# Variants of an antibody Fv against a Cutibacterium protein

The target was the Cutibacterium protein annotated as pyrrolo-quinoline quinone.

Target sequence: MTWRISPNVAWTYDEDGVAVATVPDTQVYRLDSSGGIIWDAVAERPGATTDEIVADVAALIHVPADHICEDVISYLHHLESLGIVIARG

Starting Fv, with heavy chain (HC) and light chain (LC) each numbered sequentially: VH: QVQLVQSGAEVKKPGSSVKVSCKASGYSFAIDVMHWVRQAPGQGLEWIGVIIPQLGSAAYNQKFKGRATITADKSTSTAYMELSSLRSEDTAVYYCARAMVKYRRELKYEEVWGQGTLVTVSS VL: QIQLTQSPSSLSASVGDRVTITCSASSSTYAVYWYQQKPGKAPKAWIYKTSNLQSGVPSRFSGSGSGTDYTLTISSLQPEDFATYYCQQTDKSSSTFGGGTKVEIK

The predicted pose of the binder on its target:
């Protein structure tokens, strides 16, 4: 399964993390620090696999990947359900 | 700017337990990760485990699983490491290390270590 | 569990020398972190994710590597660089440190 940012969103970075707006309904979602880190892992490597995203996040925050794997996967599916990311697979 | 202050040195008997505290100052909205590492006299560094306070769960070096318990209290910005069934070879300086990721326009990683807590296990 | 072997275990060099410390992993790891420790003091984070300098670390320090082979380099050794340097890796389930490299100034 591979992941990328939806072409149907606009986003901006601010002091509190990432604000993402979906189109056409213009819902705005504010991603906190943990959500913003996962967002960046997808945005910086479009088409990355789930395992690659988990590894990138784990290395960034300096923890064993298995410790955060389920939480990262759950959050990716949450972003997919909001139309923020696209899973292919 | 961020400081970690650990509890004071302890002398313990074999078979007892020790609980070392690590208080963070300079609170941050970044992701927080707290590692515990020890260093026996004249030896290198040995990883004990890590906690992500927001998740509440800890991961452990298998060598210490069953004896080490790592917890965090977000309300006081304090992490704890408890080691049970102490032996003389557990004599070491115990360090906490805080890894922080700041997410403001860009990602920045910072890691700060506490001053260390000497635990001496002797009869 | 991935083991890290640091080389050399100790070295002595003159001020101004280029110093290279190696960290070899028993199997491929994602990244390596470097620490500086002076006698009687806690370790300090020095390099994170292989090549990124921690805040306040002088630009004469650099890190590189991938897979199993990683290095820390000091381009022009200074008297304040006397310390023991440790590498660390964190794999899927655990974390390990190298045995350390003691750098002494002649």
């Amino acid at each position: 399964m591979t992941w990328r940012i939806s072409p149907n969103v606009a986003w901006t970075y601010d002091e509190d993390g990432v604000a993402v707006a979906t189109v056409p309904d213009t819902q705005v979602y504010r991603l906190d620090s943990s959500g913003g880190i996962i967002w960046d892992a997808v945005a910086e490597r479009p088409g990355a696999t789930t395992d690659e995203i988990v590894a990138d996040v784990a290395a960034l925050i300096h923890v064993p990947a298995d410790h955060i794997c389920e939480d990262v996967i759950s959050y990716l599916h949450h972003l997919e359900s909001l139309g923020i990311v696209i899973a292919r697979g | 700017q961020v400081q970690l202050v650990q509890s004071g040195a302890e002398v313990k008997k074999p078979g007892s337990s020790v609980k070392v505290s690590c208080k963070a100052s300079g609170y941050s909205f970044a992701i927080d990760v707290m590692h515990w590492v020890r260093q026996a006299p004249g030896q290198g560094l040995e990883w004990i485990g890590v906690i992500i306070p927001q998740l509440g769960s800890a991961a452990y070096n298998q060598k210490f699983k069953g004896r080490a318990t790592i917890t965090a209290d977000k309300s006081t910005s304090t992490a704890y490491m408890e080691l049970s069934s102490l032996r003389s070879e557990d004599t070491a300086v115990y360090y906490c290390a805080r890894a922080m990721v700041k997410y403001r326009r860009e990602l920045k990683y910072e890691e700060v270590w506490g001053q260390g807590t000497l635990v001496t296990v002797s009869s | 569990q991935i083991q890290l072997t640091q080389s050399p275990s100790s070295l002595s060099a003159s001020v101004g020398d280029r110093v290279t410390i190696t960290c070899s992993a028993s199997s491929s790891t994602y990244a390596v972190y470097w620490y500086q420790q002076k006698p009687g003091k806690a370790p300090k984070a020095w390099i994170y994710k292989t090549s990124n300098l921690q805040s306040g670390v002088p630009s004469r320090f650099s890190g590189s590597g991938s897979g199993t082979d990683y290095t820390l380099t000091i381009s022009s050794l200074q008297p304040e660089d006397f310390a023991t340097y440790y590498c660390q890796q964190t794999d899927k389930s655990s974390s390990t440190f190298g045995g350390g490299t003691k750098v002494e100034i002649k």

All structures and changes in binding came from computation, and none was measured.

## HC Val101Ala

The starting Fv served as the first template. HC Val101 in CDR-H3, which rested against a hydrophobic patch of target Ile37, Leu60 and Ile61, was shortened to alanine. The variant ranked lower and was dropped. Alanine only grazed the isoleucines, suggesting that a methyl group was too small to cover the patch.

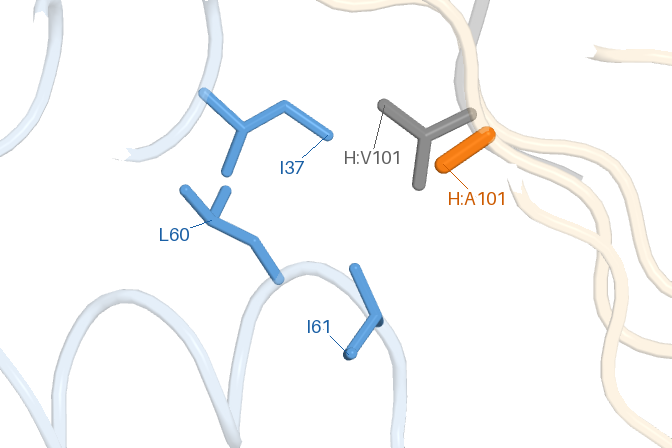
HC Val101Ala beside target Ile37, Leu60 and Ile61, with the old side chain gray, the new one orange and the target residues blue. These views use one predicted model apiece and draw its polar contacts as dashes; the text counts only contacts that most of the models share.

## LC Tyr30Trp

LC Tyr30 in CDR-L1 lay against target Ala55, Asp56 and Ala59 and hydrogen-bonded to the aspartate. Tryptophan was predicted to be tolerated, and the template stayed unchanged. The larger ring retained only the contact with target Ala55, so the hydrogen bond appeared dispensable.

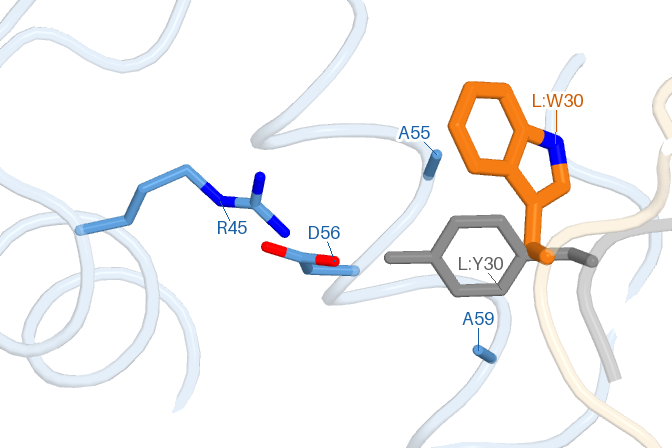
LC Tyr30Trp beside target Ala55, Asp56 and Ala59.

## HC Val101Met

Methionine replaced HC Val101 opposite target Ile37, Leu60 and Ile61. This variant was predicted to bind worse, so valine stayed. Methionine engaged only target Ile61, while HC Tyr109 and HC Glu111 lost interactions with target His62. Since both a shorter and a longer side chain ranked lower, the patch probably suited valine's compact, branched shape.

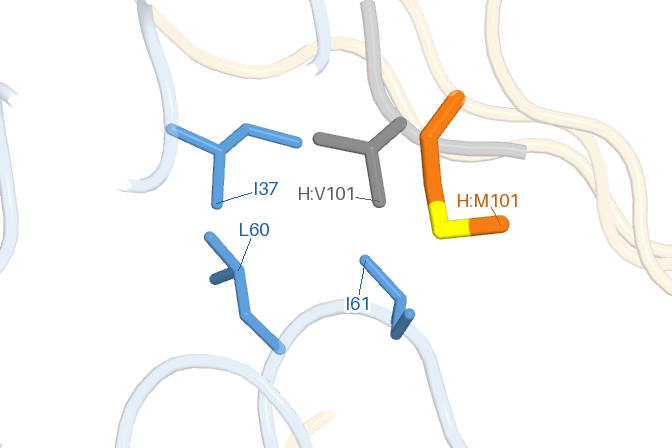
HC Val101Met beside target Ile37, Leu60 and Ile61.

## HC Tyr103Lys, LC Lys92Tyr and LC Ser94Arg

HC Tyr103 in CDR-H3 contacted target Tyr13, Gly17, Val18 and Gly36 and hydrogen-bonded to target Asp40. In CDR-L3, LC Lys92 formed backbone hydrogen bonds with target Ala65 and Asp66, and LC Ser94 brushed target Pro64. With these changed to lysine, tyrosine and arginine, respectively, the variant ranked far lower and was discarded.

HC Lys103 formed a salt bridge with target Asp40 but otherwise met only target Tyr13. The LC positions kept their contacts. Lost packing at HC 103 may have contributed, although no single edit could be blamed.

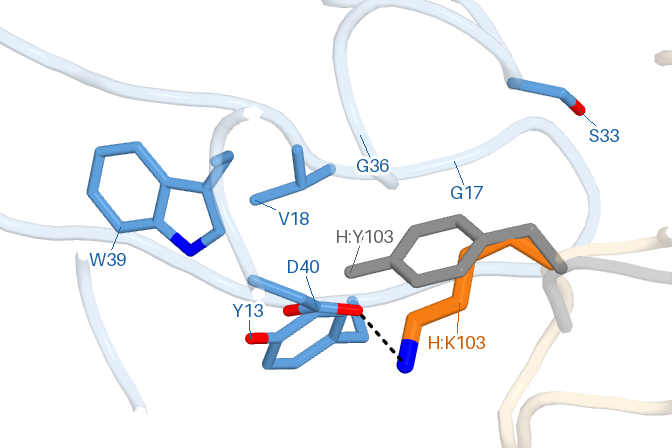
HC Tyr103Lys among target Tyr13, Gly17, Val18, Gly36 and Asp40.

## HC Tyr103Arg

HC Tyr103, lying between target Tyr13 and the helix bearing target Gly36 and Asp40, was next changed alone to arginine. The edit was expected to enhance affinity, and the variant became the template.

Arginine formed a salt bridge with target Asp40, hydrogen-bonded to target Tyr13, made a backbone hydrogen bond with target Ser33 and lay along target Gly36 and Ile37. Elsewhere, HC Arg105 gained a backbone hydrogen bond with target Asp14, and LC Lys49 a salt bridge with target Asp56. Arginine's broad, flat guanidinium group probably offered both a complementary charge and more packing surface than lysine could.

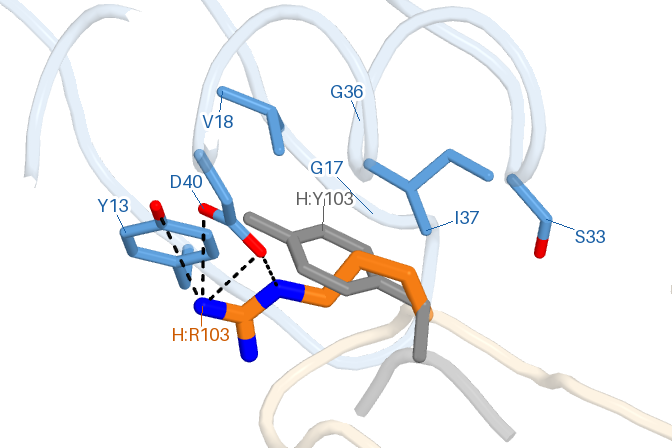
HC Tyr103Arg among target Tyr13, Ser33, Gly36, Ile37 and Asp40.

## HC Tyr109Asp

HC Tyr109 in CDR-H3, now only in light contact with target Leu60 and His62, became aspartate. The edit was predicted to be severely damaging and was rejected. The complex could not be modelled reliably, so contacts offered no explanation. One possibility was the cost of placing a carboxylate near a hydrophobic part of an acidic target.

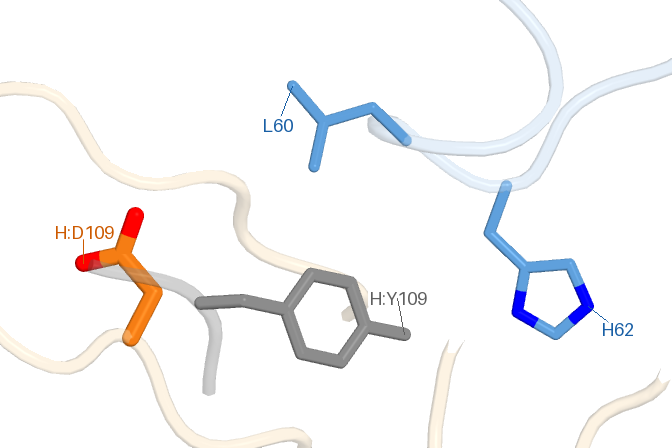
HC Tyr109Asp, overlaid on the template's pose, beside target Leu60 and His62.

## HC Lys108Ile

HC Lys108 in CDR-H3 had no persistent contact with the target. With isoleucine there, the variant ranked about level with the template and was not adopted. Isoleucine did not engage the target either, which probably explained the indifference to charge.

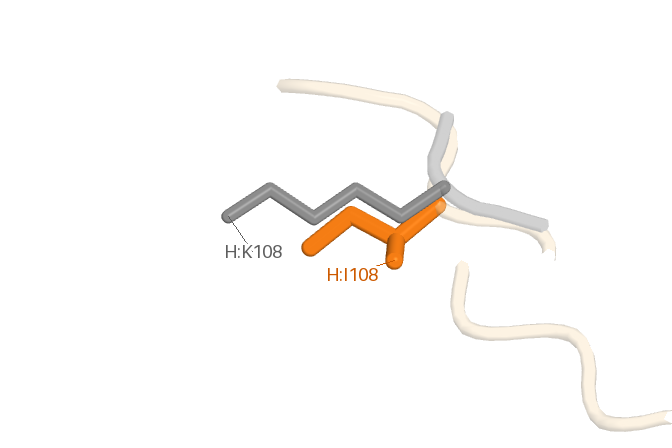
HC Lys108Ile, with no target residue close enough to draw.

## HC Pro53Met, HC Arg104Gly and HC Tyr109Arg

HC Pro53 in CDR-H2 had no stable target contact, HC Arg104 in CDR-H3 touched target Glu15 and Asp16, and HC Tyr109 skimmed target Leu60 and His62. They became methionine, glycine and arginine, respectively. The combination was superior by the score and became the template.

HC Met53 remained out of contact, HC Gly104 gave up a hydrogen bond to the backbone of target Glu15, and HC Arg109 gained one to the backbone of target Leu60. That new bond, or glycine's conformational freedom, may have helped, but the contributions could not be separated.

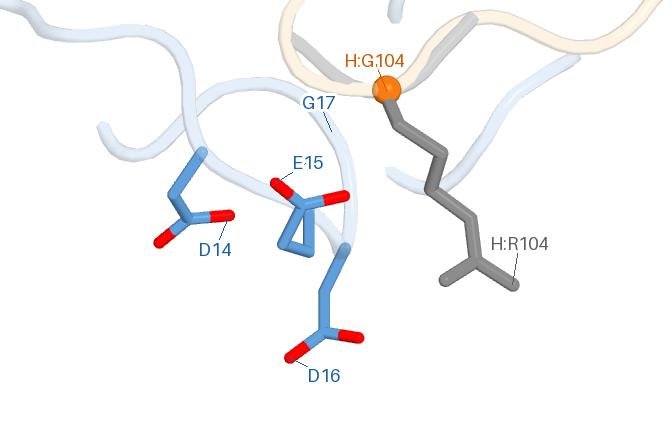
HC Arg104Gly beside target Asp14, Glu15, Asp16 and Gly17.

## HC Arg103Glu, HC Arg109Gly and LC Lys49Ile

HC Arg103 paired with target Asp40, HC Arg109 bonded to the backbone of target Leu60, and LC Lys49 in CDR-L2 paired with target Asp56. Replacing them with glutamate, glycine and isoleucine, respectively, was expected to reduce affinity, and the template was retained.

The salt bridges and the bond to target Leu60 disappeared, although HC Glu103 hydrogen-bonded to target Ser33 and LC Ile49 still met target Ala59 and Leu60. Poorer charge complementarity with the acidic surface was a likely cost of the set as a whole.

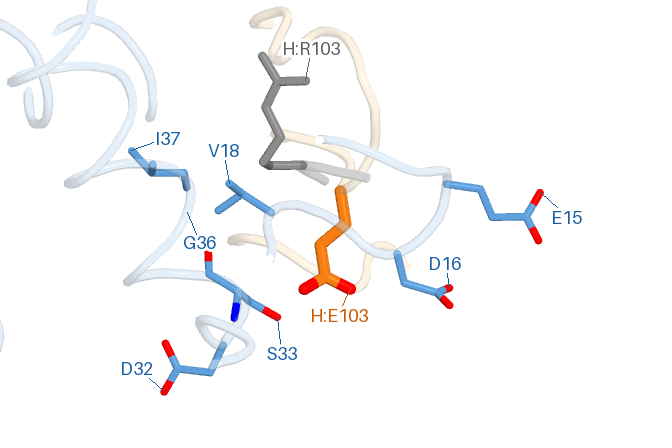
HC Arg103Glu near target Ser33, Gly36 and Ile37.

## HC Ala99Val

HC Ala99 in CDR-H3, which lightly touched target Ile61 and His62, was enlarged to valine. The edit was predicted to be advantageous and entered the template. Valine also reached target Leu60, though its contacts all remained faint. It may have filled spare space, but the contacts did not clearly account for the gain.

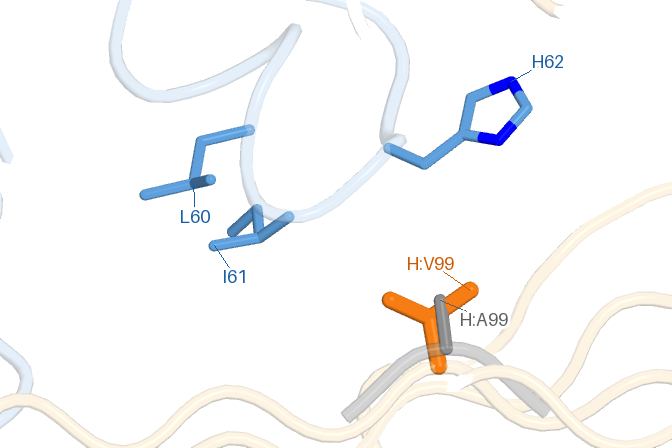
HC Ala99Val beside target Leu60, Ile61 and His62.

## HC Arg105Tyr

HC Arg105 in CDR-H3 lay against target Asp14, and their backbones shared a hydrogen bond. The tyrosine variant was predicted to bind about equally well and was not kept. Its ring added contacts with target Tyr13 and Glu15, but the preserved backbone bond probably mattered more than the side chain.

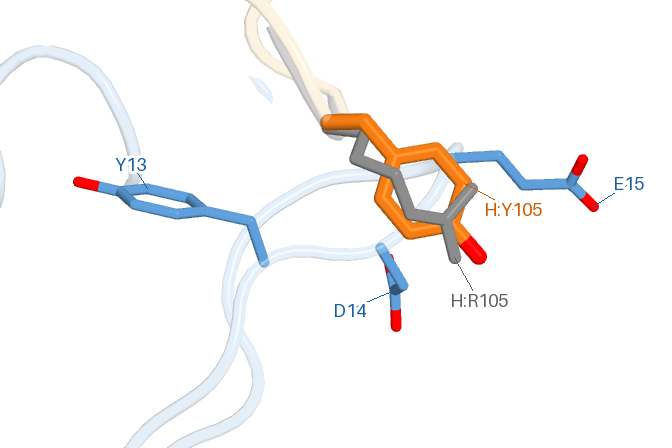
HC Arg105Tyr beside target Tyr13, Asp14 and Glu15.

## HC Ser28Thr

HC Ser28 in CDR-H1, which made no lasting target contact, became threonine. The ranking hardly moved, and serine stayed. Threonine also remained clear of the target, so its extra methyl group presumably had nothing to engage.

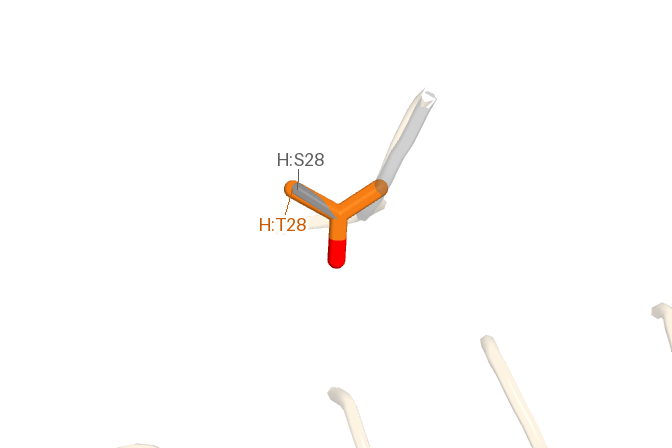
HC Ser28Thr, with no target residue near enough to show.

## HC Leu55Asp, HC Lys108Ile and LC Thr90Asp

HC Leu55 in CDR-H2 grazed target Asp71, HC Lys108 had no stable partner, and LC Thr90 in CDR-L3 hydrogen-bonded to target His62 and touched target Pro64. The variant carrying aspartate, isoleucine and aspartate, respectively, was comparable by the score and was not carried forward.

Neither edited HC position held a target contact. LC Asp90 kept the bond to target His62, and LC Gln88 regained one. Preserved hydrogen bonding may have explained the tie, although opposing effects could also have cancelled.

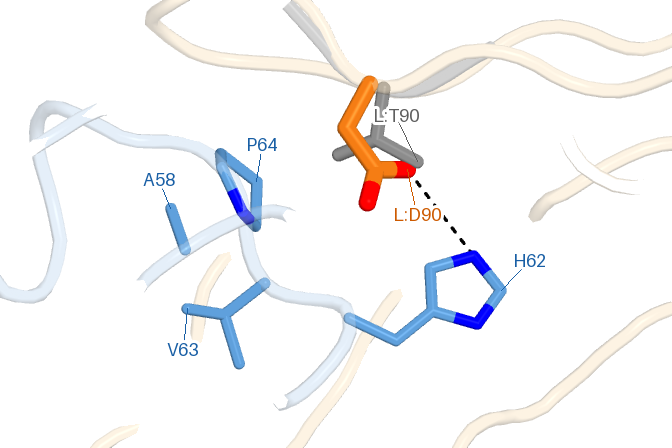
LC Thr90Asp beside target His62, Val63 and Pro64.

## HC His35Gly

HC His35 in CDR-H1 rested against target His62 and hydrogen-bonded to its backbone. Reduction to glycine was expected to leave affinity about the same, and the template kept histidine. The direct contacts vanished, while HC Val99 settled against target Ile61, perhaps compensating.

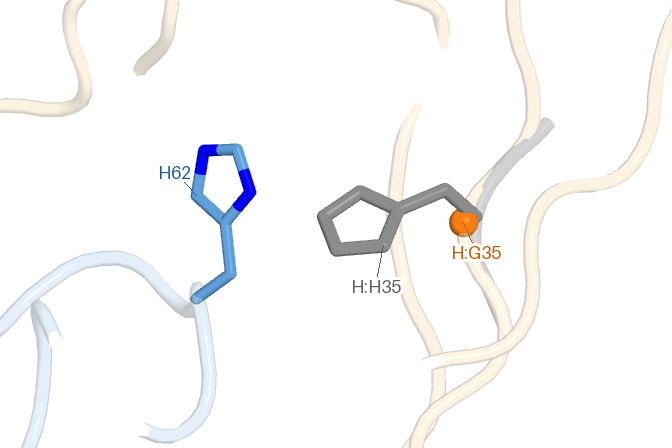
HC His35Gly beside target His62.

## LC Ser93Leu

LC Ser93 in CDR-L3 made glancing contact with target Pro64 and Asp66. Leucine was predicted to be tolerated but was not adopted. It leaned against target Asp66, a charged residue that probably offered little reward for hydrophobic bulk.

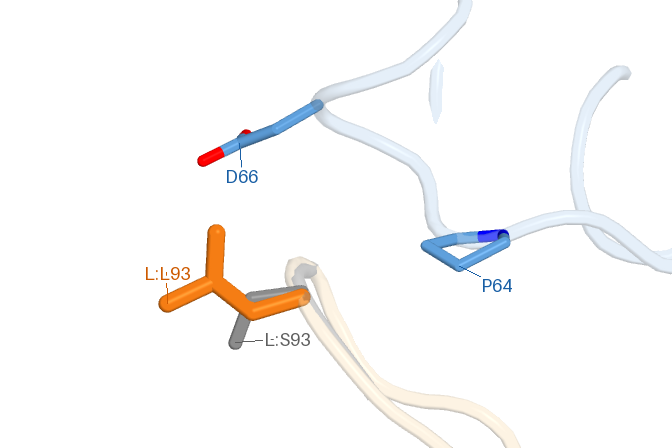
LC Ser93Leu beside target Pro64 and Asp66.

## HC Ile52Tyr

HC Ile52 in CDR-H2, which contacted target His67, became tyrosine. The variant ranked alongside the template, which was retained. The ring extended its contacts to target Ile61 and Ile68, but HC Ser57 lost a backbone hydrogen bond with target His67, possibly offsetting the added packing.

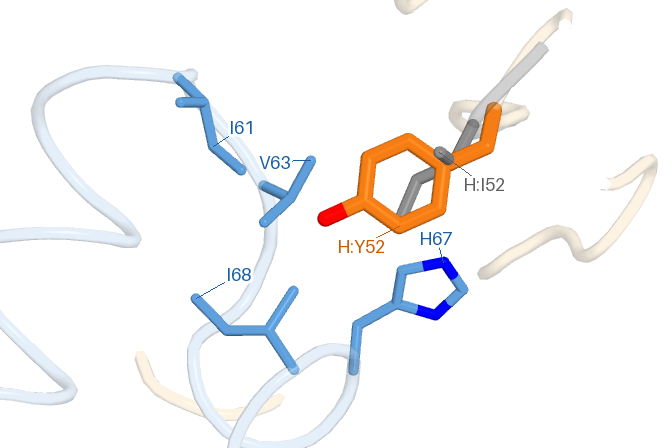
HC Ile52Tyr among target Ile61, Val63, His67 and Ile68.

## LC Lys92Ala

LC Lys92 made backbone hydrogen bonds with target Ala65 and Asp66 and also lay against the aspartate. Trimming it to alanine was predicted to be neutral, and lysine stayed. The packing was lost but the bonds survived, suggesting that this position worked mainly through its backbone.

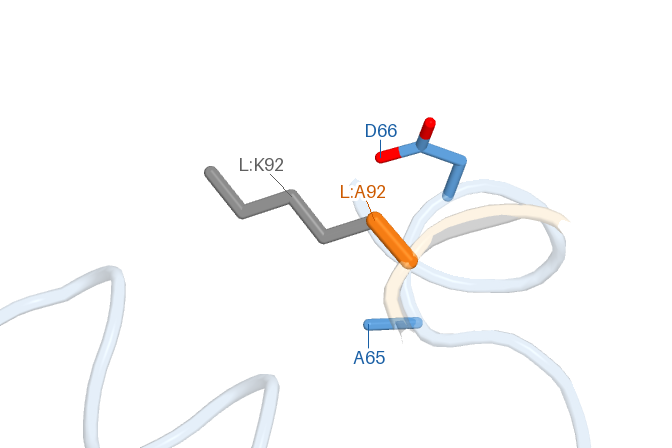
LC Lys92Ala beside target Ala65 and Asp66.

## HC Pro53Met, Ala99Val, Tyr103Arg, Arg104Gly and Tyr109Arg together

The best design carried these five HC edits and the original LC. It ranked far higher than the starting Fv, and its interface was predicted with confidence.

Final sequence: VH: QVQLVQSGAEVKKPGSSVKVSCKASGYSFAIDVMHWVRQAPGQGLEWIGVIIMQLGSAAYNQKFKGRATITADKSTSTAYMELSSLRSEDTAVYYCARVMVKRGRELKREEVWGQGTLVTVSS VL: QIQLTQSPSSLSASVGDRVTITCSASSSTYAVYWYQQKPGKAPKAWIYKTSNLQSGVPSRFSGSGSGTDYTLTISSLQPEDFATYYCQQTDKSSSTFGGGTKVEIK

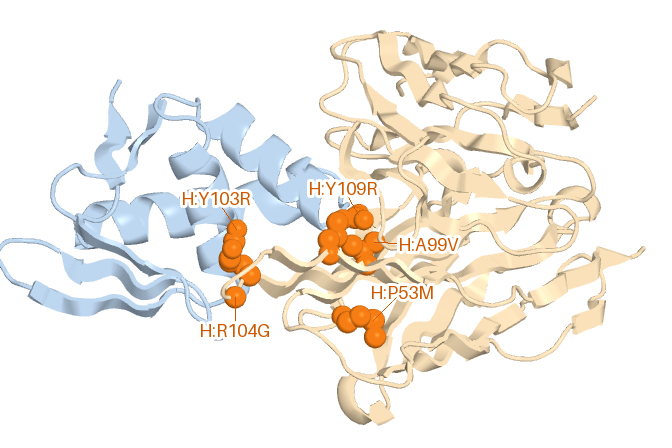
The whole final complex, with the target pale blue, the binder pale orange and the side chains that differ from the start as orange spheres.

The predictions favored a binder that answered the target's acidic residues with positive charge and fitted its hydrophobic patch closely. The clearest preferences lay in CDR-H3: arginine at HC 103, combining packing with a salt bridge to target Asp40, and valines at HC 99 and HC 101 near target Leu60 and Ile61. HC Met53, HC Gly104 and HC Arg109 were supported only as a group.

Around this core, the favored model paired LC Lys49 with target Asp56, offered target His62 a small hydrogen-bonding side chain at LC 90, and used backbone bonds at HC 105 and LC 92, where the side chain seemed to matter less. Extra bulk at LC 30, LC 93 or HC 52 brought no predicted gain. The predictions argued against alanine or methionine at HC 101, against removing the positive charges at HC 103, HC 109 and LC 49 together, and strongly against aspartate at HC 109 or the combination of HC Lys103, LC Tyr92 and LC Arg94.